The target is universal stress protein A from Anthozoa, or possibly one domain of it, and the binder is a 64-residue minibinder. Every structure and every effect on binding described here comes from computation, not from experiment.

Target sequence: MATETKQRVVLIPVDASDLCEKAFHWYVENMHHKGDKLIIFHCHEFHPPTFPHALESVEWKKLVDEHEEKLKALETKYKAKCETEQISARILVHGGSIGPEICKCAETECVTSIVIASRGHGTIRRTVLGSTSDFVLHHAHVPVVIVPKTKGKH

Starting binder sequence: SEILYQNNSGVYIMEIMLGMARTRKQLEIAYDDTQRRLRKETHPEVIREYQAILAEAAARIAAQ

Backbone model:
């Protein structure tokens, strides 16, 4: 058997939600080994206004500035978390469709597994999986760990 | 612990801006914003992506 003895590379997709913080902490407590590479990945969707002079408008500039401030805050949060836990990591930020970008990142970065929070917002057809985690589960080519909500929390 | 950053969000925003642009003025705004971002960028892959956006914007400006 040609077994790769390569570096473990773990991808943790995050947004600003508390559920993503719980997924990060689960990874730290239960999965992390010294020498593993960690990629903290954020993907954002940006929905520009569609009116004819949007690009020339104050509204466009405000949207971009607010968006970039949110990204800076997110990067600062996870940098601090990694420093507190003494874990080396890459923080990688892309824009696009969130599920597909996570899967693309996993392929591009040759990750060995994905650790993802179970929910964002949206459908309640299944209370365990949101649309992003559902997409990733069905399209990723590596093991996926889905971290659920804390038991007993409503 | 060592933390490395790679932020492609600006590239994505500039790609959207370029896709929305219809007039020469709008193309020039996209070009200028991309150039400003490129001057501050240090990551080789991100630099390459901004350069591609500049090249496309310039070509479209020239075709006006």

The binder opens with a strand that lies along target residues S88 to V93, joined to them by backbone hydrogen bonds that extend the target's sheet. After a short loop, the binder's first helix rests against target H44, F46, P48, L55, W60 and V64. Its second helix supplies polar partners: binder K25 and Q26 meet target E56, and binder R37 forms a salt bridge with target E68.

Each variant is made from the best design so far and compared with it. Replacements always refer to the binder.

Q: Binder M17, in the first helix, packs against target L55 and W60. A quick check on M17L: is the prediction a gain, a loss or a wash?

A: A loss, so M17 stays. Leucine reaches the same target residues, but binder M20 loses W60 and binder Q26 loses its hydrogen bond to target E56. The shorter, branched side chain may shift how the helices sit.

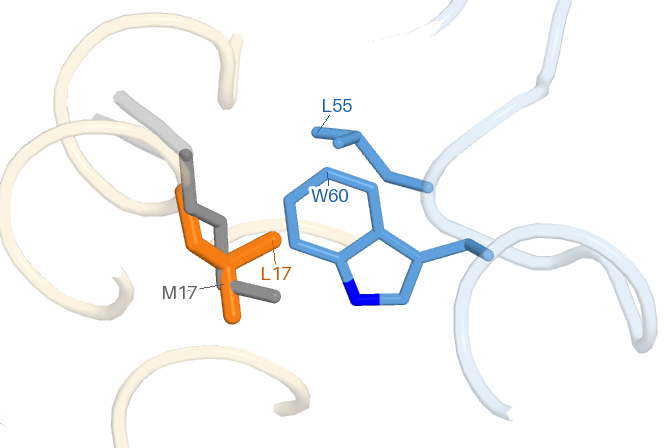
M17L beside target L55 and W60, with the old side chain gray, the new one orange and target residues blue. Throughout, dashed lines are the polar contacts of just the one model drawn; the text goes by what most predictions agree on, which may be fewer bonds.

Q: Binder Q6, in the strand, rests on target L92, and N8, in the following loop, on target H94. Both make backbone hydrogen bonds to the target strand. Q6E with N8Y: keep or toss?

A: Keep; predicted binding improves, and this becomes the best design so far. With the backbone bonds intact, E6 adds a salt bridge to target R90, and Y8 spreads over both L92 and H94. Charge pairing and broader packing could each help, but this variant cannot divide the credit.

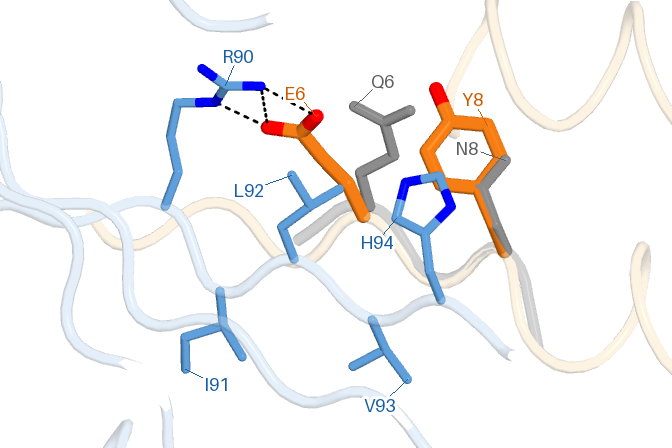
Q6E and N8Y with target R90, I91, L92, V93 and H94.

Q: Binder I16, in the first helix, contacts target F46 and P48, while I29, in the second, leans on target E56. Does I16R with I29L raise predicted binding?

A: It doesn't; binding is about flat, and neither is adopted. R16 keeps P48 and trades packing on F46 for a hydrogen bond to its backbone, perhaps an even exchange. L29 still touches E56.

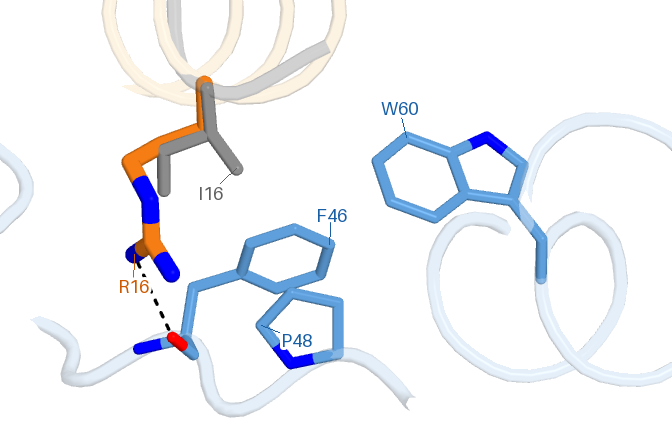
I16R with target F46, P48 and W60.

Q: Binder E2 begins the strand, hydrogen-bonding through its backbone to target S88 and A89. Say we engineer in E2D. Gain, loss or no real change?

A: No real change is predicted, and E2 stays. Aspartate keeps the same bonds, probably because main-chain atoms make them and a shorter side chain matters little.

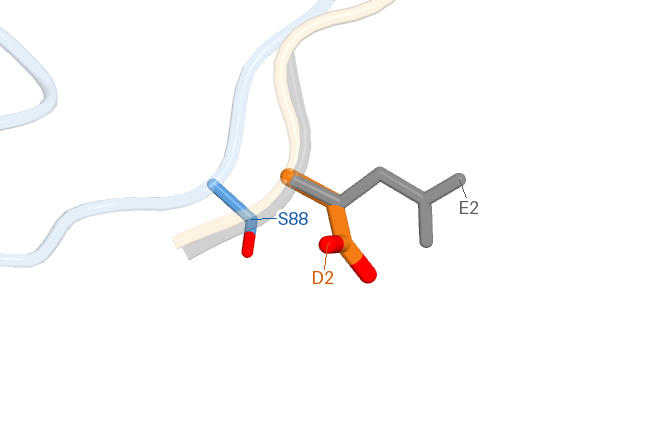
E2D next to target S88.

Q: Binder I16 still sits on target F46 and P48, and I29 on target E56. Is the variant with I16W and I29H predicted to be a stronger binder?

A: No, a weaker one, and it is set aside. W16 leaves F46 and spans target P48, P49, L55 and W60, while binder M20 shifts off P48 and W60. H29 only grazes target L55, and the salt bridge from binder K25 to E56 disappears. Tryptophan may displace a useful neighbour, though histidine could also be responsible.

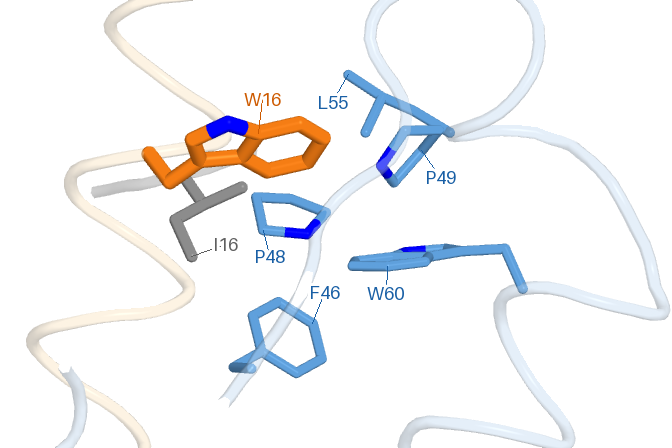
I16W among target F46, P48, P49, L55 and W60.

Q: Binder I3 points from the strand toward target K79, C82 and E83 in a helix, and I91 in the sheet. Is the I3V variant stronger or weaker than the best design so far?

A: Neither; it is modelled as about on par, and I3 stays. Valine gives up E83 but holds the others, so a smaller nonpolar side chain appears sufficient.

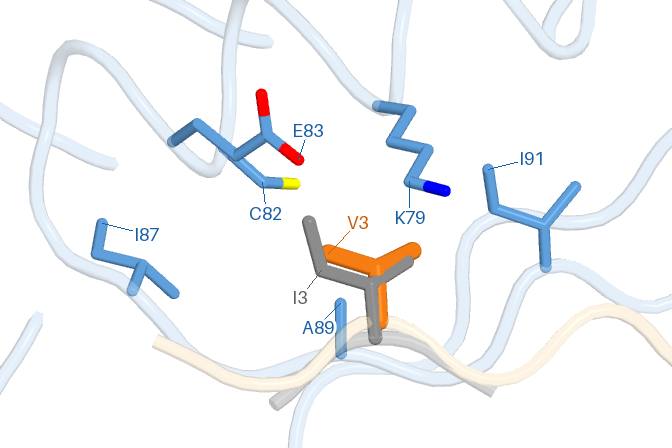
I3V with target K79, C82, E83, I87, A89 and I91.

Q: Binder I3 occupies that same groove between the target's helix and sheet. What about I3L: gain, loss or wash?

A: A predicted wash, so isoleucine remains. Leucine keeps target K79, C82 and E83, and touches A89 instead of I91. The groove seems to accept several aliphatic shapes.

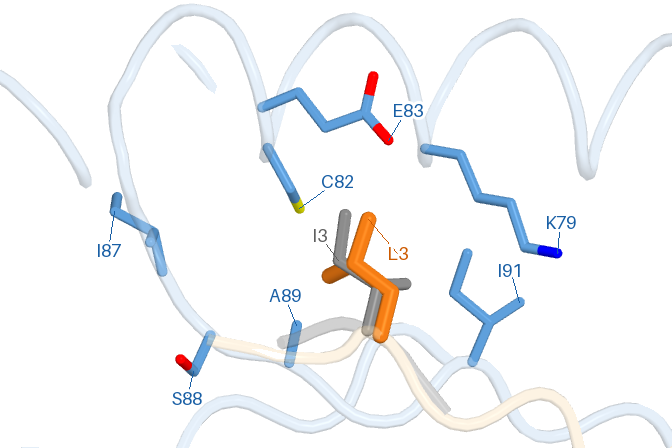
I3L with target K79, C82, E83, I87, S88, A89 and I91.

Q: Binder Y8 covers target L92 and H94, and its backbone bonds to V93. Y8D: keep or toss?

A: Toss; predicted binding worsens greatly. Aspartate retains the backbone bond and H94 but loses L92. Binder E6 also ends up near the like charge of target E109, and binder K25 loses its salt bridge. The likely cost is uncovering a nonpolar surface while adding negative charge to an already acidic neighbourhood.

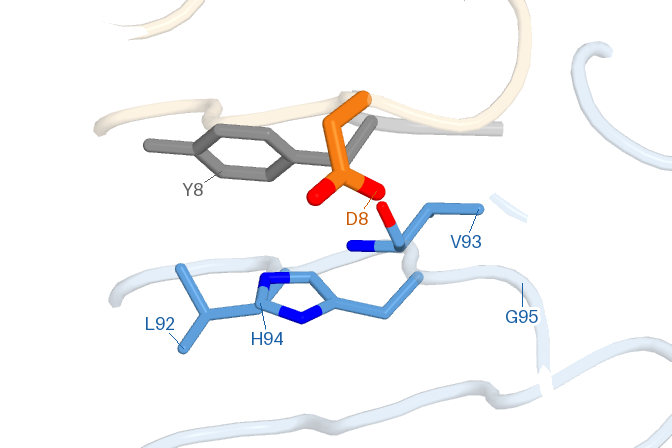
Y8D with target L92, V93, H94 and G95.

Q: Binder Y12, in the first helix, lies across target H44, F46, G95 and G96. Does Y12H raise binding?

A: It doesn't; the prediction is flat, and Y12 is retained. The smaller ring keeps only G95. The contacts do not explain why giving up so much packing costs so little.

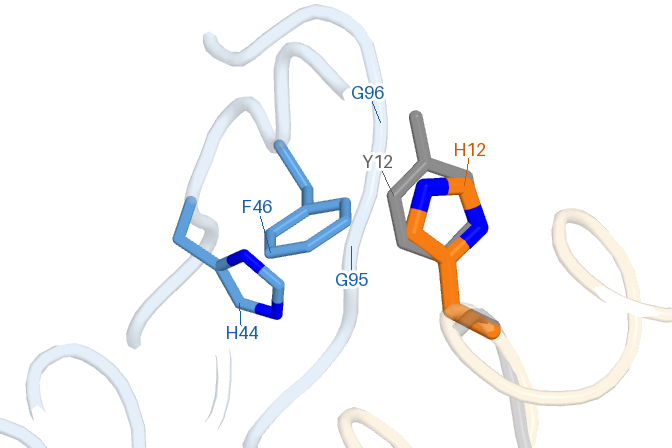
Y12H with target H44, F46, G95 and G96.

Q: Binder S1, at the chain's tip, touches target Q86 and I87, and K25, in the second helix, pairs with target E56. Say we introduce S1K and K25E. Gain, loss or no real change?

A: No real change in computed binding, and both are dropped. K1 touches only Q86, and E25 has no lasting contact with the target. The lost salt bridge may be worth little, as is common for exposed ones, although offsetting effects are possible.

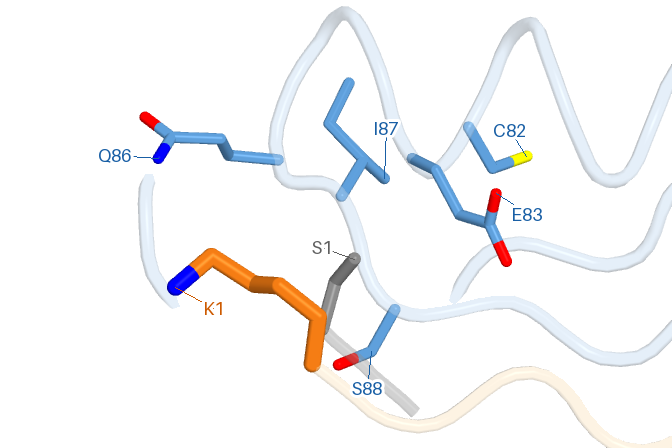
S1K near target C82, E83, Q86, I87 and S88.

Q: Binder M17 still contacts target L55 and W60, now in a design carrying E6 and Y8. Is the M17L variant a stronger binder here?

A: No, it is predicted to bind about as well, and M17 stays. Leucine again keeps both contacts, and binder M20 again loses W60. The earlier penalty may depend on the rest of the design or reflect variation between predictions.

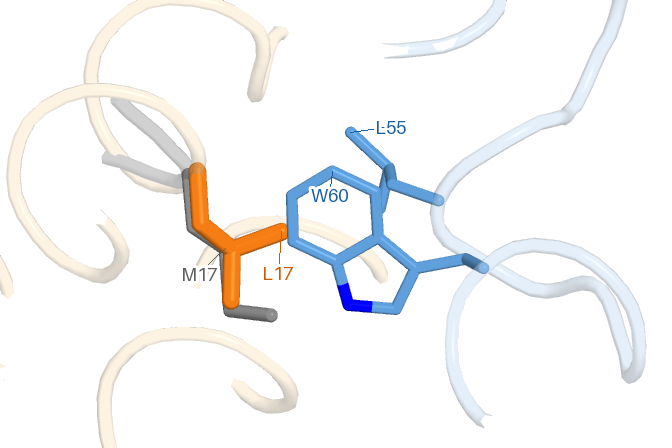
M17L against target L55 and W60.

Q: Binder L4 rests on target R90, with backbone bonds to A89 and I91, while Y8 covers target L92 and H94. Is the variant with L4F and Y8D stronger or weaker than the best design so far?

A: Much weaker in the prediction, and it is discarded. F4 keeps leucine's contacts, while D8 again loses L92. Y8D alone causes a large drop, so it probably accounts for this one; phenylalanine's own effect remains unknown.

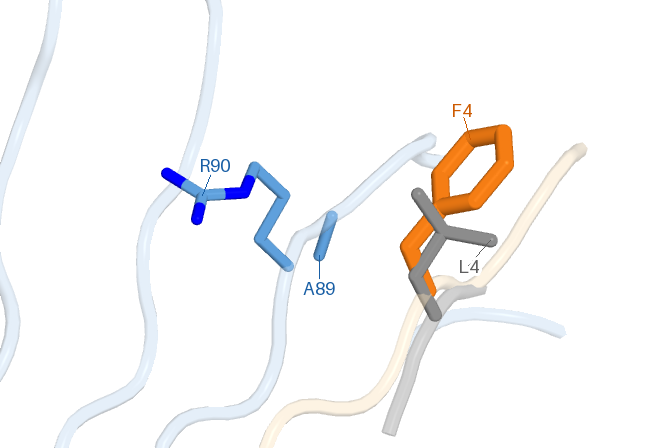
L4F beside target A89 and R90.

Q: Binder I13, in the first helix, meets target F46 and V64 in the current model. A quick check on I13M: gain, loss or wash?

A: A computed wash, leaving I13 in place. Methionine holds both and extends to target H67, while binder Y12 slips off target H44. The extra reach seems to bring no net benefit.

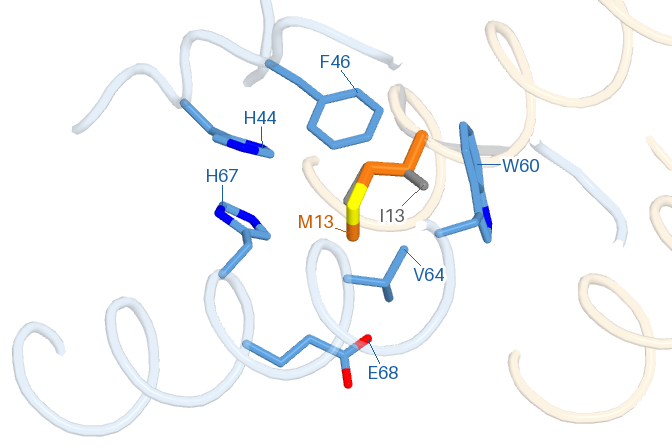
I13M with target H44, F46, W60, V64, H67 and E68.

Q: Binder A21, in the loop between the helices, only brushes target L55. A21H: keep or toss?

A: Toss; modelled binding worsens. Histidine does settle against L55, but binder M20 loses target W60 and binder Y8 loses target L92. A larger side chain in this turn may nudge the binder away from better contacts elsewhere.

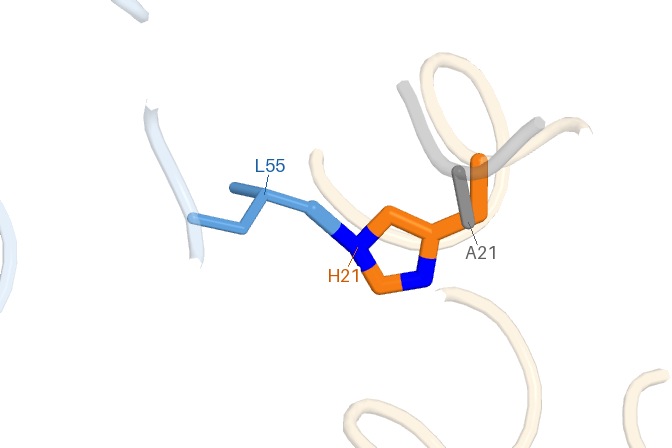
A21H next to target L55.

Q: Binder Y5, in the strand, lies against target E75, I91 and V93. Does Y5H raise predicted binding?

A: It doesn't; binding is level, and Y5 stays. Histidine keeps E75 and I91 and exchanges V93 for K79, while binder N7 gains a hydrogen bond to E75. This partly polar site seems to suit either ring.

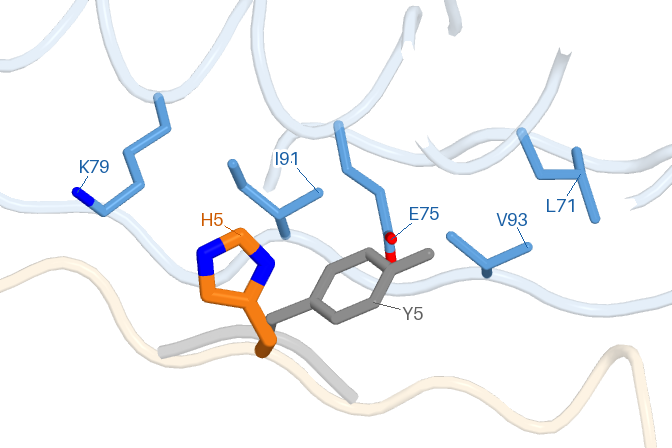
Y5H with target L71, E75, K79, I91 and V93.

Q: Binder Y8 still spans target L92 and H94. Say we engineer in Y8Q. Gain, loss or no real change?

A: A predicted loss, though smaller than with aspartate, so Y8 stays. Glutamine keeps H94 and the backbone bond to target V93 but misses L92. Since a neutral side chain also falls short, the ring's coverage probably matters, with negative charge a further penalty.

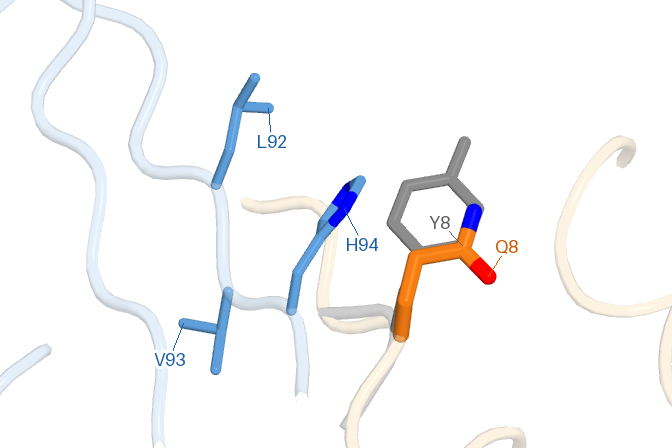
Y8Q with target L92, V93 and H94.

Q: Binder N7, at the strand's end, makes only glancing contact with target L71 and V93 in the current model. Is the N7S variant a stronger binder?

A: Yes, it is predicted to be stronger, and it becomes the best design so far. Serine sits against V93, with no new hydrogen bond to the target. A smaller side chain may let the strand settle more comfortably, though the contacts offer little explanation.

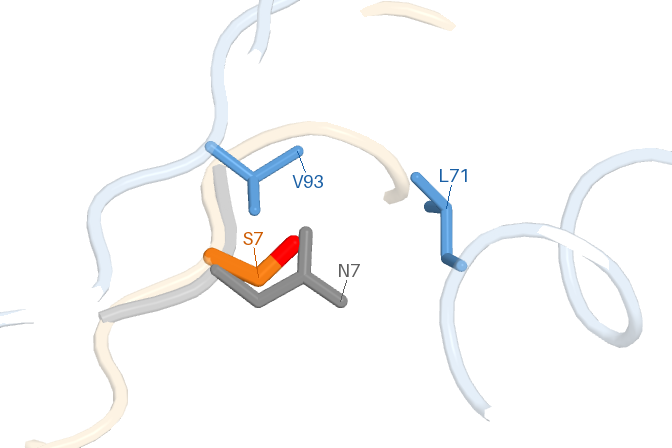
N7S near target L71 and V93.

Q: Binder I3 fills the groove formed by target K79, C82, E83 and I91, and E6 pairs with target R90. Is the variant with I3R and E6R stronger or weaker than the best design so far?

A: Weaker, by prediction, and it is not kept. R3 finds no stable contact, and binder S1 and E2 lose their hold on target Q86, I87 and S88. R6 gains a salt bridge to target E109 but sits near the like charge of R90. A loosened strand tip and charge repulsion could both contribute.

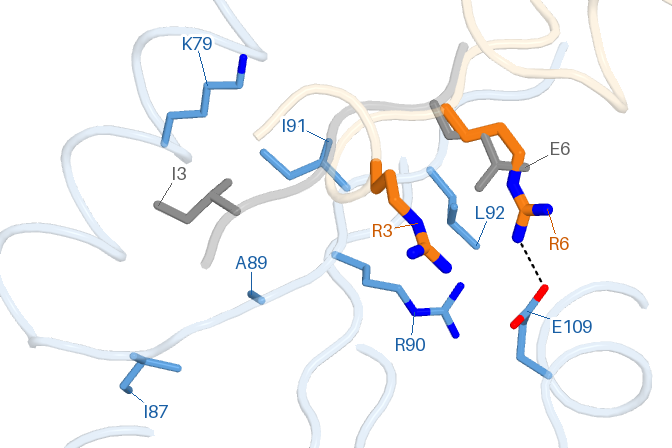
I3R and E6R with target K79, I87, A89, R90, I91, L92 and E109.

Q: Binder R37, in the second helix, forms a salt bridge with target E68. Is R37K a gain, a loss or a wash?

A: A predicted wash, and R37 remains. Lysine preserves the bridge, suggesting that either positive side chain serves.

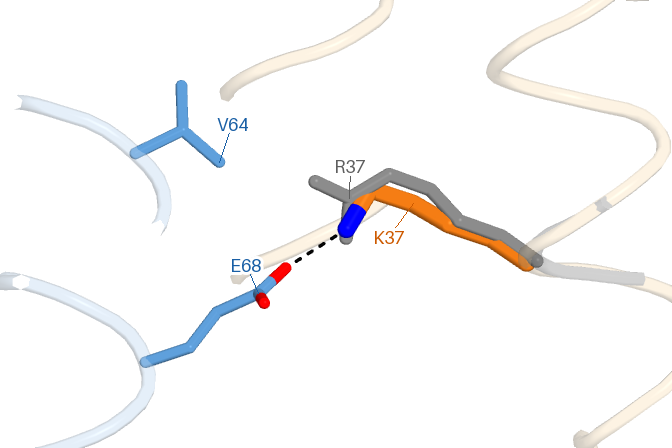
R37K with target V64 and E68.

The best design overall carries Q6E, N7S and N8Y. It is predicted to bind far better than the starting design, and its interface is modelled with confidence.

Final binder sequence: SEILYESYSGVYIMEIMLGMARTRKQLEIAYDDTQRRLRKETHPEVIREYQAILAEAAARIAAQ

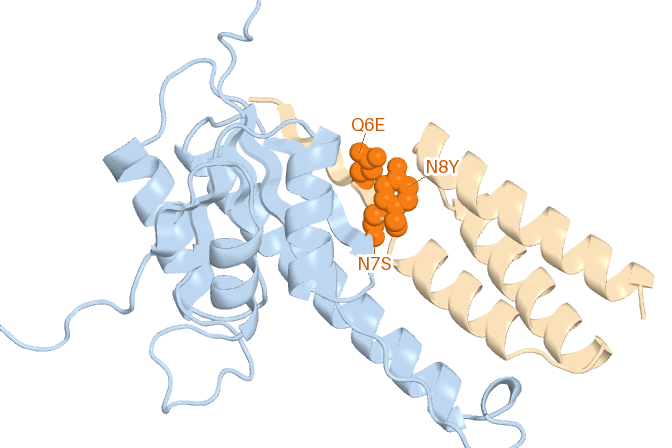
The whole final complex, with the target pale blue, the binder pale orange and side chains that differ from the start as orange spheres.

For this target, the predictions favor a binder strand that pairs with target A89, I91 and V93, with most care spent on binder positions 6 to 8. They favor tyrosine at 8, covering target L92 and H94, and a small serine at 7, against V93. Glutamate at 6 complements target R90, although its contribution is never isolated. At position 3, isoleucine, valine and leucine all suit the groove beside target C82.

Along the first helix, the favored design keeps nonpolar side chains at 13, 16, 17 and 20 against target F46, P48, L55 and W60, with some freedom in their identity. Histidine can replace tyrosine at 5 or 12. Either arginine or lysine at 37 pairs with target E68, while the salt bridge to target E56 appears dispensable.

The predictions argue most strongly against aspartate at 8, and also against glutamine there, histidine at 21, arginines at 3 and 6 together, and tryptophan at 16 combined with histidine at 29. Larger side chains that gain contacts while displacing their neighbours bring no predicted benefit here.